# Editing a minibinder against a polyketide cyclase

The target is a polyketide cyclase from unclassified Pseudactinotalea.

Target sequence: MAGESRVFHFVSTWVAPAPAEAVWRVLAEVEAWPDWWSGIESVRSSAPSTDAEPQAAQVVVRSPLGYRLRFTLELTRSEPPRRSTFGVRGQLRGSGFWAADPADSAAASDATDGAPVTRMRIGWCVVSDRRLVRLLAPLARWAHGRIMAAGSAGLARRLREQPPAGLSR

Starting binder sequence: PPPGNPLSDEFLDNLFVGGIEEFEDRLVAAFEQLKREGKLSRFFNRLREKFGGIMPVSAISEFEREYQ

A model of the two together, with the target as the first chain:
Amino acid sequence: MAGESRVFHFVSTWVAPAPAEAVWRVLAEVEAWPDWWSGIESVRSSAPSTDAEPQAAQVVVRSPLGYRLRFTLELTRSEPPRRSTFGVRGQLRGSGFWAADPADSAAASDATDGAPVTRMRIGWCVVSDRRLVRLLAPLARWAHGRIMAAGSAGLARRLREQPPAGLSR
Amino acid sequence: PPPGNPLSDEFLDNLFVGGIEEFEDRLVAAFEQLKREGKLSRFFNRLREKFGGIMPVSAISEFEREYQ
């Protein structure tokens, strides 16, 4: 039996003009993502009802073509300000991570004027059960790239225009 | 009522409306109809014409190669 399931592995690199702590605070405000992340239509978070339940966020993504994806992100590990991992359920199923590079090497080599810069990686490993997964893979790769590019540009703009608290010397 | 015309602007303007499941259902139905009618090349040309300013033509061409 040929497998109809396909695992997509996506990794994107973002560079933001801020220290990792500032980037973390913007990213942690998940319900604000639609304000700066073109393509994120809505995010609704819920507090865990017990200690055994993970913190979760229900996300609606509007693709660049207009169709919508609905899924839930479940925080599985959090190591502020450097790393988090999450589970994905709903119309996408799998897992992902966000990780900031160490500030002492990569950020210094990327900064041309000494201003702080955070390089980060965002990864997704998700699976789809759809019969047309092979047909839709190029569309999925393209749409993912557009959403992630919008996130990178939007984050940079948000940090330049509305720097988080803690920019004191 | 009979299936719509998947080559029409009316169909293509609504292809991506709604959720991904509705989009996939419309695409599958259009593909199956146009394959039976021998019009798949026209369909891919219409997709490039209609959406080539939004998505890369190469993504549409990879889609076409998967079926050809």
């Amino acid at each position: 039996m040929a497998g109809e399931s396909r695992v997509f592995h996506f990794v994107s690199t973002w560079v933001a003009p801020a220290p990792a702590e500032a980037v973390w605070r913007v990213l942690a405000e998940v319900e604000a993502w639609p304000d700066w992340w073109s393509g994120i239509e809505s995010v609704r978070s819920s507090a865990p009802s017990t200690d055994a339940e993970p913190q979760a966020a229900q996300v609606v993504v509007r693709s660049p073509l207009g169709y919508r994806l609905r899924f839930t992100l479940e925080l599985t590990r959090s190591e502020p300000p450097r790393r988090s991992t999450f589970g994905v359920r709903g119309q996408l199923r799998g897992s992902g991570f966000w990780a900031a590079d160490p500030a002492d090497s990569a950020a210094a080599s990327d900064a041309t004027d000494g201003a702080p810069v955070t390089r980060m990686r965002i990864g997704w490993c998700v699976v789809s059960d759809r019969r047309l997964v092979r047909l839709l893979a190029p569309l999925a790769r393209w749409a993912h790239g557009r959403i992630m590019a919008a996130g990178s540009a939007g984050l940079a703009r948000r940090l330049r225009e509305q720097p988080p608290a803690g920019l004191s010397r | 009522p009979p299936p719509g015309n998947p080559l029409s602007d009316e169909f293509l303007d609504n292809l991506f409306v709604g959720g991904i499941e509705e989009f996939e259902d419309r695409l599958v139905a259009a593909f199956e109809q146009l394959k039976r009618e021998g019009k798949l090349s026209r369909f891919f040309n219409r997709l490039r014409e209609k959406f080539g300013g939004i998505m890369p033509v190469s993504a549409i061409s990879e889609f076409e190669r998967e079926y050809q």

Every structure here is computed rather than measured, as is every verdict on whether an edit strengthens, weakens or preserves binding.

## The binder's second and fourth helices

Would p.Glu62Asp leave the binder holding the target any differently? No, predicted binding is essentially unchanged. Binder Glu62 rests against target Pro138 and forms a salt bridge with target Arg141. The shorter aspartate keeps only the proline contact, suggesting that the bridge adds little. The starting design remains the parent sequence, the best so far, on which each round builds.

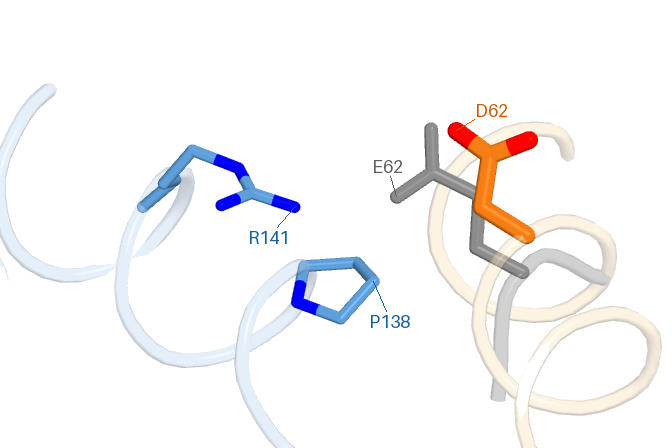
The p.Glu62Asp edit, with the old side chain in gray, the new one in orange, and target Pro138 and Arg141 in blue. Dashes in these pictures mark polar contacts in a single prediction; a bond that most other predictions lack is treated as absent in the text.

What does p.Phe23Asn do to complex formation? It is predicted to disfavor it, and the edit is dropped. Binder Phe23 lies against target Tyr67, Leu136 and Leu139, a greasy patch that probably suits a small polar amide poorly. The variant cannot be placed reliably, so its contacts are unknown.

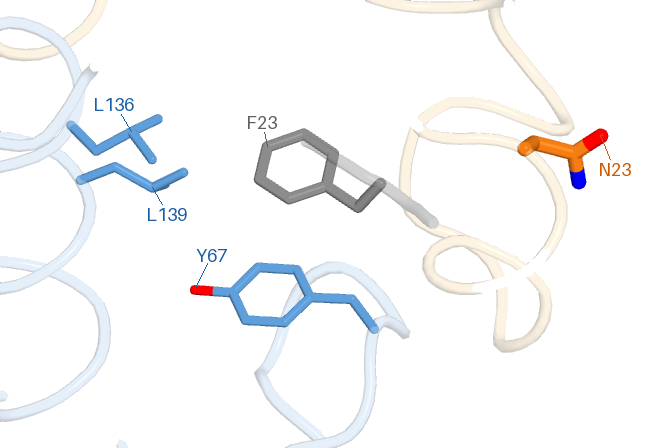
The p.Phe23Asn variant laid onto the earlier design's pose, beside target Tyr67, Leu136 and Leu139.

Were the binder to carry p.Val28Glu, how would it fare? Better than the parent sequence, by prediction. Valine touches target Leu132, whereas glutamate forms a salt bridge with target Arg131. Reaching that positively charged loop residue plausibly explains the gain, and the edit is carried forward.

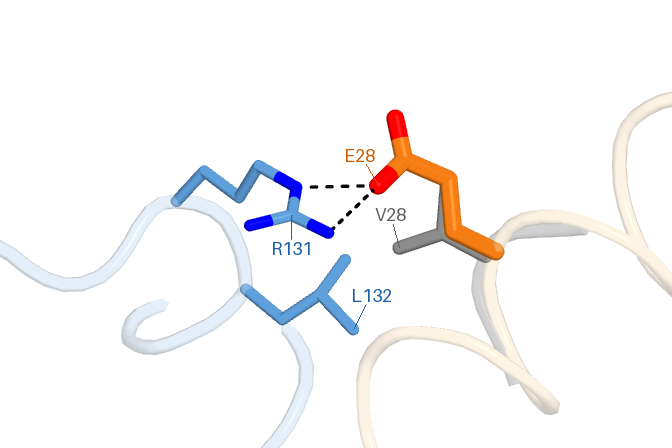
The p.Val28Glu edit with target Arg131 and Leu132.

Would p.Phe63Met change how the binder holds the target? Yes, predicted binding is far stronger, and the edit joins the parent sequence. Phenylalanine meets target Leu135, while methionine reaches target Pro138 as well. Elsewhere, binder Ile20, Ile54 and Glu66 gain contacts with target Gln91, Leu65 and Arg134, respectively. The flexible, nonpolar side chain may let the whole binder settle more snugly.

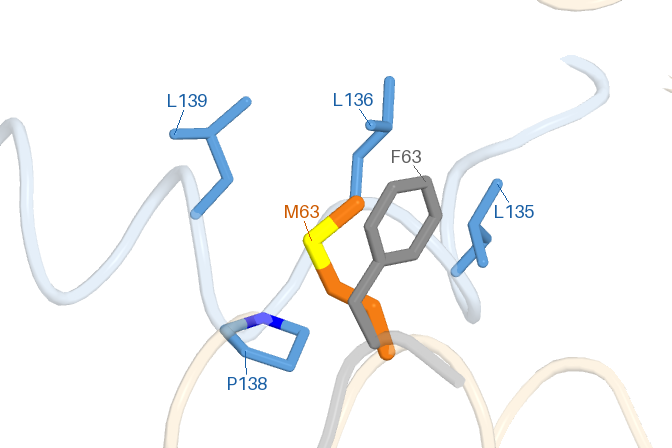
The p.Phe63Met edit with target Leu135, Leu136, Pro138 and Leu139.

## Around the target's strand and nearby loops

How does p.Gly18Phe affect complex formation? It is predicted to disfavor it strongly, so glycine stays. Binder Gly18 sits in a loop and makes a backbone hydrogen bond with Arg68 in a target strand. Phenylalanine loses that bond and only grazes target Tyr67 and Arg68, while binder Phe23 parts from target Tyr67. The loop may need a backbone shape that glycine adopts most easily.

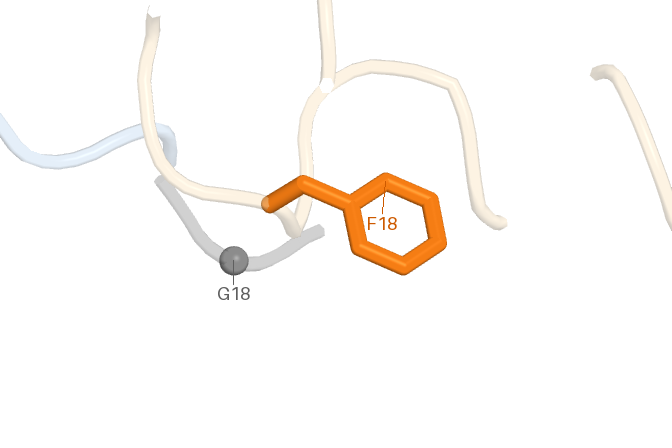
The p.Gly18Phe edit, with no target residue near enough to draw.

How would a binder with p.Gly19Asp + p.Phe51Ile compare with the parent sequence? It is expected to bind better, and both edits are kept. Binder Gly19 hardly meets the target, but aspartate lies against target Arg68 and Gln91 and hydrogen-bonds to the latter. In the binder's third helix, Ile51 reaches target Leu65, where Phe51 has no steady contact. Binder Ile54 also gains target Trp142. Either edit, or both, could be responsible.

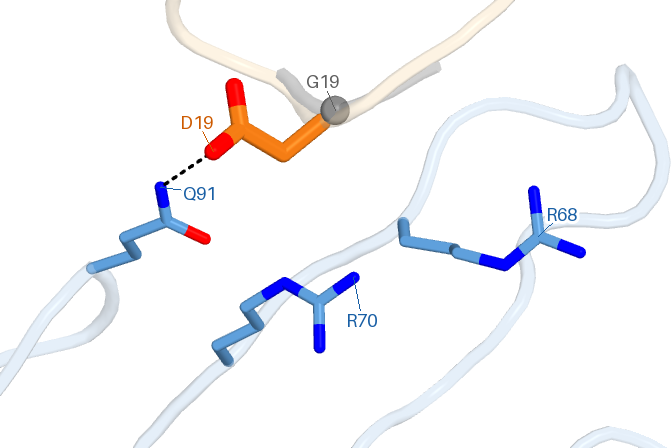
The p.Gly19Asp edit with target Arg68, Arg70 and Gln91.

Would p.Ile54Met + p.Met55Phe make any difference to binding? Yes, it is predicted to be weaker, and neither edit is kept. Binder position 54 touches target Leu65 and Trp142 either way. In the adjoining loop, Phe55 retains methionine's contacts with target Leu139 and Trp142 but trades Leu65 for Pro138. The rigid ring may fit this patch less well, though the edits are not tested separately.

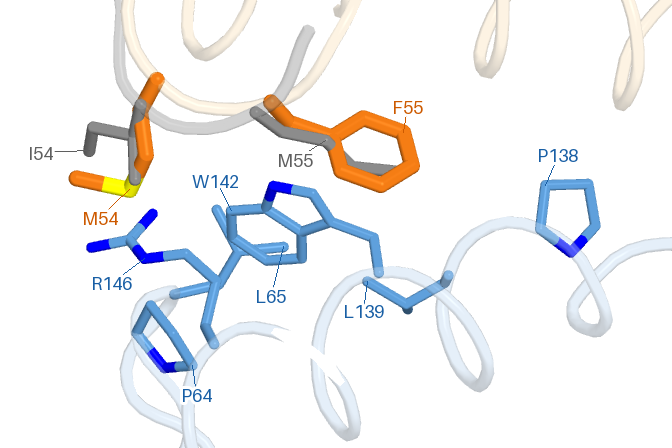
The p.Ile54Met + p.Met55Phe edits amid target residues including Leu65, Pro138, Leu139 and Trp142.

What happens to complex formation with p.Ile20Phe + p.Met55Ile? It is predicted to be strongly disfavored, and the pair is discarded. Binder position 20, early in the second helix, keeps its backbone bond to target Arg68 and its contacts with target Tyr67 and Leu69, but swaps Gln91 for Leu136. Binder Ile55 keeps methionine's partners. Among other shifts, binder Asp19 loses target Gln91 and binder Ile54 loses target Trp142. The bulkier ring could be displacing its neighbors, but either edit may be to blame.

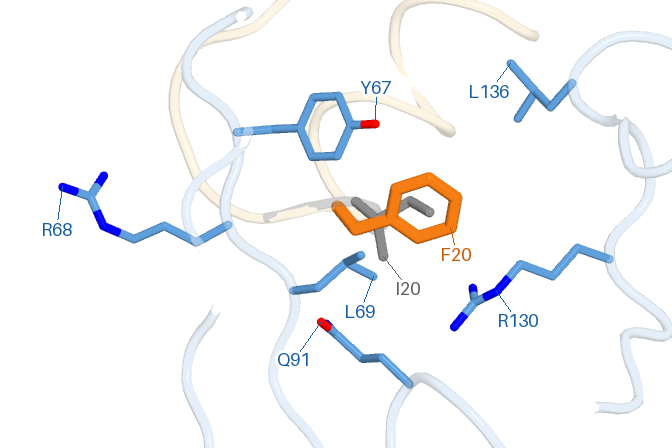
The p.Ile20Phe edit amid target residues including Tyr67, Arg68, Leu69, Gln91 and Leu136.

Were the binder to carry p.Glu28Phe, where would it stand? It is predicted to be on par with the parent sequence, which keeps glutamate. The ring gives up the salt bridge but still lies along target Arg131 and adds target Leu132. Reaching the arginine, which valine does not do, may matter more than charge.

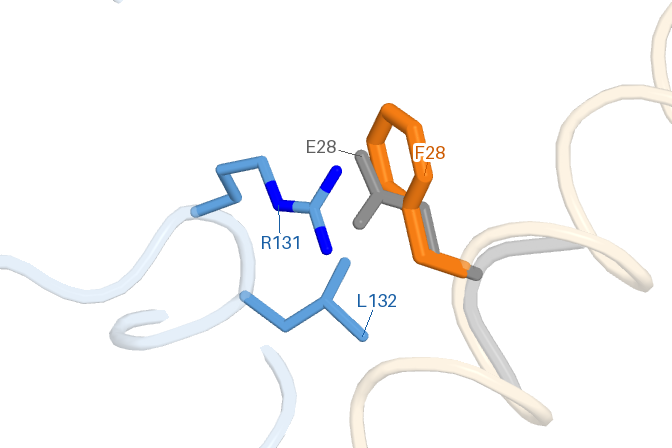
The p.Glu28Phe edit with target Arg131 and Leu132.

Would p.Gly18Tyr + p.Ile51Trp alter binding? Yes, computed binding is far weaker, so the parent sequence stands. Tryptophan touches target Leu65 just as isoleucine does, but tyrosine forfeits the backbone bond to target Arg68. Binder Asp19, Phe23 and Phe44 also lose contacts. The resemblance to p.Gly18Phe points toward position 18, without clearing the tryptophan.

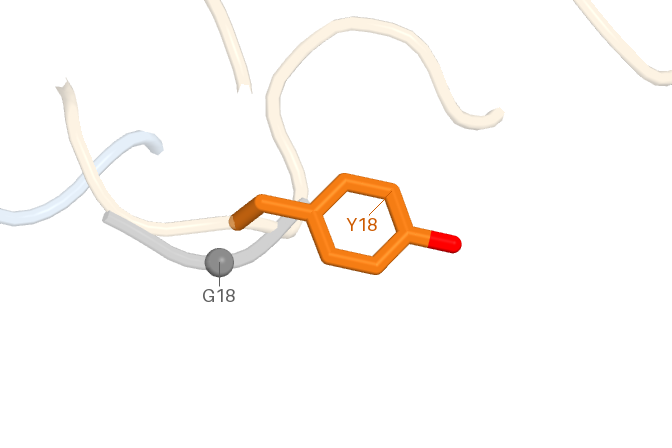
The p.Gly18Tyr edit, with no target residue within drawing range.

## Across the target's helical face and strand edge

What effect does p.Leu27Tyr + p.Met63Gln have on complex formation? It is predicted to disfavor it heavily, and both edits are dropped. Binder Tyr27 keeps leucine's contact with target Leu132 and adds Leu136. Binder Gln63 stays on target Pro138 and hydrogen-bonds to the backbone of target Leu139, but leaves Leu135 for Leu136. A polar amide among leucines may cost more than its hydrogen bond repays, although this round alone cannot separate the edits.

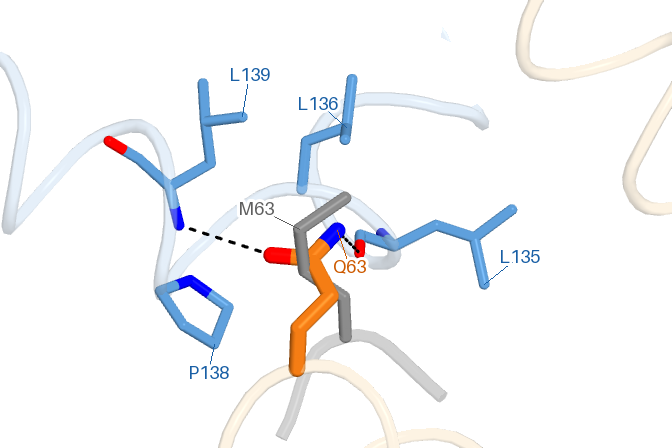
The p.Met63Gln edit with target Leu135, Leu136, Pro138 and Leu139.

How would the binder fare with p.Gly18Arg + p.Ala59Pro? Far worse, by prediction, so neither edit is retained. Binder Arg18 preserves the backbone bond to target Arg68, and Pro59 meets target Pro138 and Trp142 where alanine only brushes Pro138. However, binder Asp19, Phe44 and Ile54 lose contacts. Arginine may strain the loop, or proline may disturb the fourth helix. Keeping the backbone bond is evidently no guarantee.

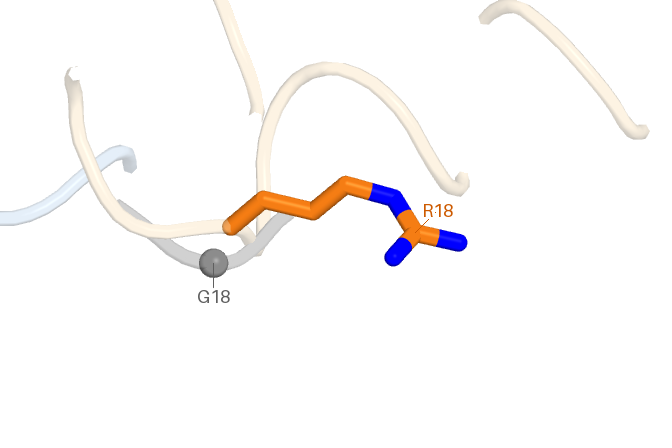
The p.Gly18Arg edit, with no target residue close enough to appear.

Would p.Glu66Ile leave binding any different? No, it is predicted to be much the same, and glutamate stays. Both side chains touch target Arg134 from the binder's fourth helix, so the negative charge seems dispensable. Isoleucine adds target Pro138, while binder Phe44 slips off target Leu135.

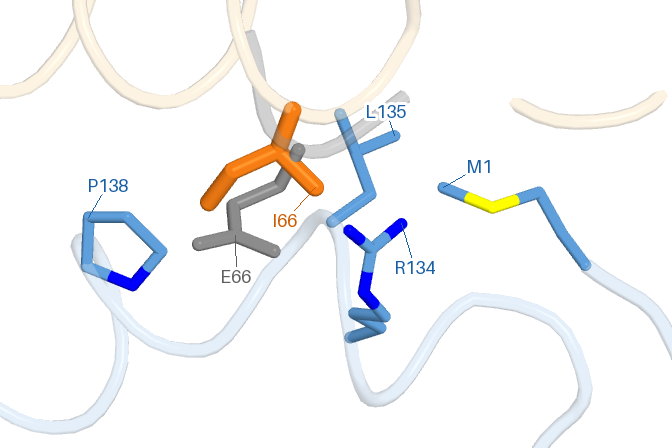
The p.Glu66Ile edit with target Met1, Arg134, Leu135 and Pro138.

What does p.Ala59Val mean for complex formation? It is predicted to leave it essentially unaffected, so alanine remains. The larger valine turns a glancing touch on target Pro138 into contact with both Pro138 and Trp142. Binder Ile54 loses that same tryptophan, which may cancel any benefit.

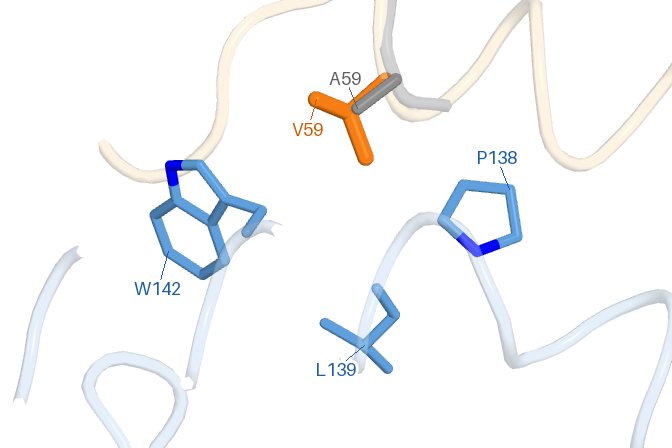
The p.Ala59Val edit with target Pro138, Leu139 and Trp142.

Were the binder to carry p.Leu27Tyr alone, how would it do? It is expected to match the parent sequence, which stays unchanged. The side chain moves from target Leu132 to Leu136. Binder Asp25 gains a salt bridge with target Arg130, while binder Phe44 and Met63 lose target Leu135. This apparently even trade implicates p.Met63Gln in the earlier pair's large drop.

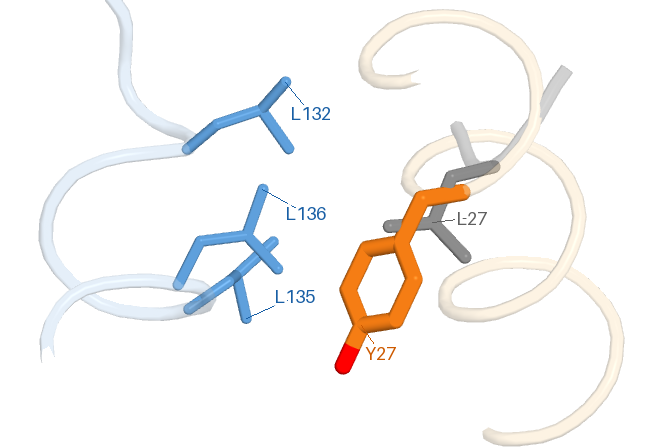
The p.Leu27Tyr edit with target Leu132, Leu135 and Leu136.

Would p.Asp19Gln + p.Leu27Tyr change the binder's hold? Yes, predicted binding is far weaker, and the pair is rejected. No dependable pose emerges, so the fate of the old contacts with target Arg68, Gln91 and Leu132 is unknown. Because p.Leu27Tyr alone is tolerated, suspicion falls on the longer, uncharged glutamine, or on the combination.

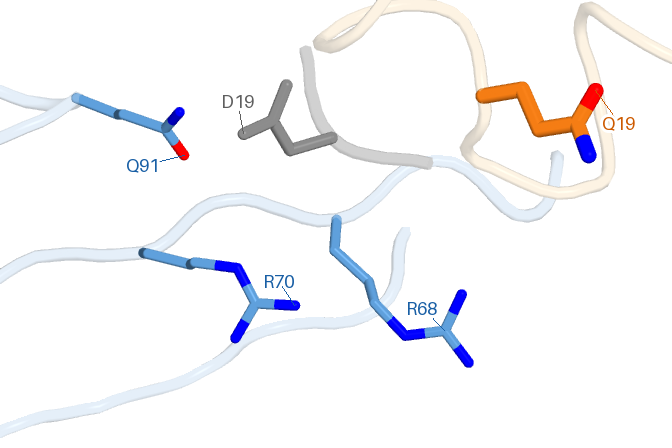
The p.Asp19Gln edit, with the variant laid onto the earlier design's pose beside target Arg68, Arg70 and Gln91.

How does p.Phe44Tyr bear on complex formation? It is predicted to make no real difference, and it is not adopted. Either ring reaches target Leu135 from the binder's third helix, so the hydroxyl appears tolerated. Binder Asp25 and Glu28 gain salt bridges with target Arg130, perhaps offset as binder Phe23 and Leu27 lose target Leu136 and Leu132, respectively.

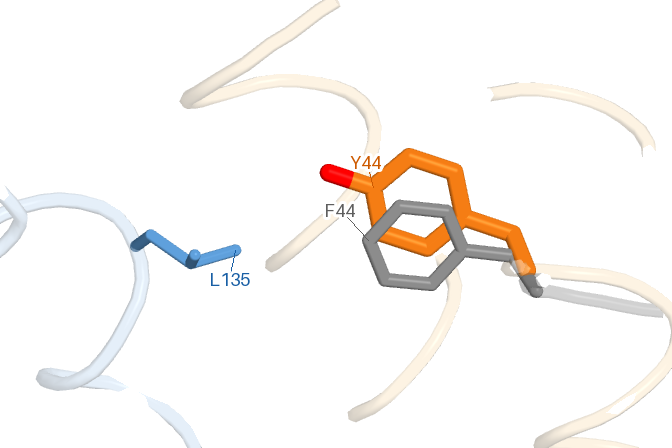
The p.Phe44Tyr edit with target Leu135.

## The whole interface

The best design overall carries p.Gly19Asp + p.Val28Glu + p.Phe51Ile + p.Phe63Met. It is predicted to bind far better than the start, with a confidently modelled interface.

Final binder sequence: PPPGNPLSDEFLDNLFVGDIEEFEDRLEAAFEQLKREGKLSRFFNRLREKIGGIMPVSAISEMEREYQ

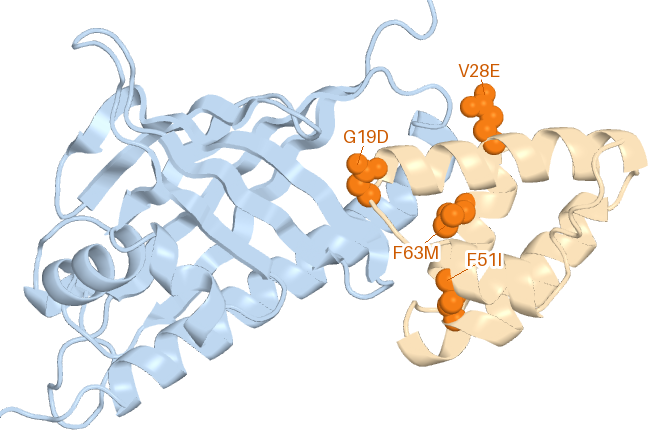
The final complex, with the target in pale blue, the binder in pale orange, and side chains that differ from the start as orange spheres.

Along the target's strand, the predictions favor backbone pairing from binder Phe16, Gly18 and Ile20 to target Tyr67 and Arg68. They prefer glycine at binder position 18, where every variant with a replacement fares far worse. Binder Asp19, facing target Gln91, is favored together with Ile51.

On the target's nonpolar surfaces, they favor binder Phe23 against target Tyr67, Leu136 and Leu139, and binder Ile51, Ile54 and Met55 around target Leu65 and Trp142. The clearest gain comes from flexible Met63 on target Leu135 and Pro138. Binder position 28 does best with a side chain that reaches target Arg131, whether glutamate or phenylalanine, while positions 27, 44, 59, 62 and 66 tolerate the single edits tried.

The predictions argue against bulk at binder position 18 and a small polar residue at 23. Less certainly, because the evidence comes from paired edits, they also discourage glutamine at 19 or 63 and phenylalanine at 20 or 55.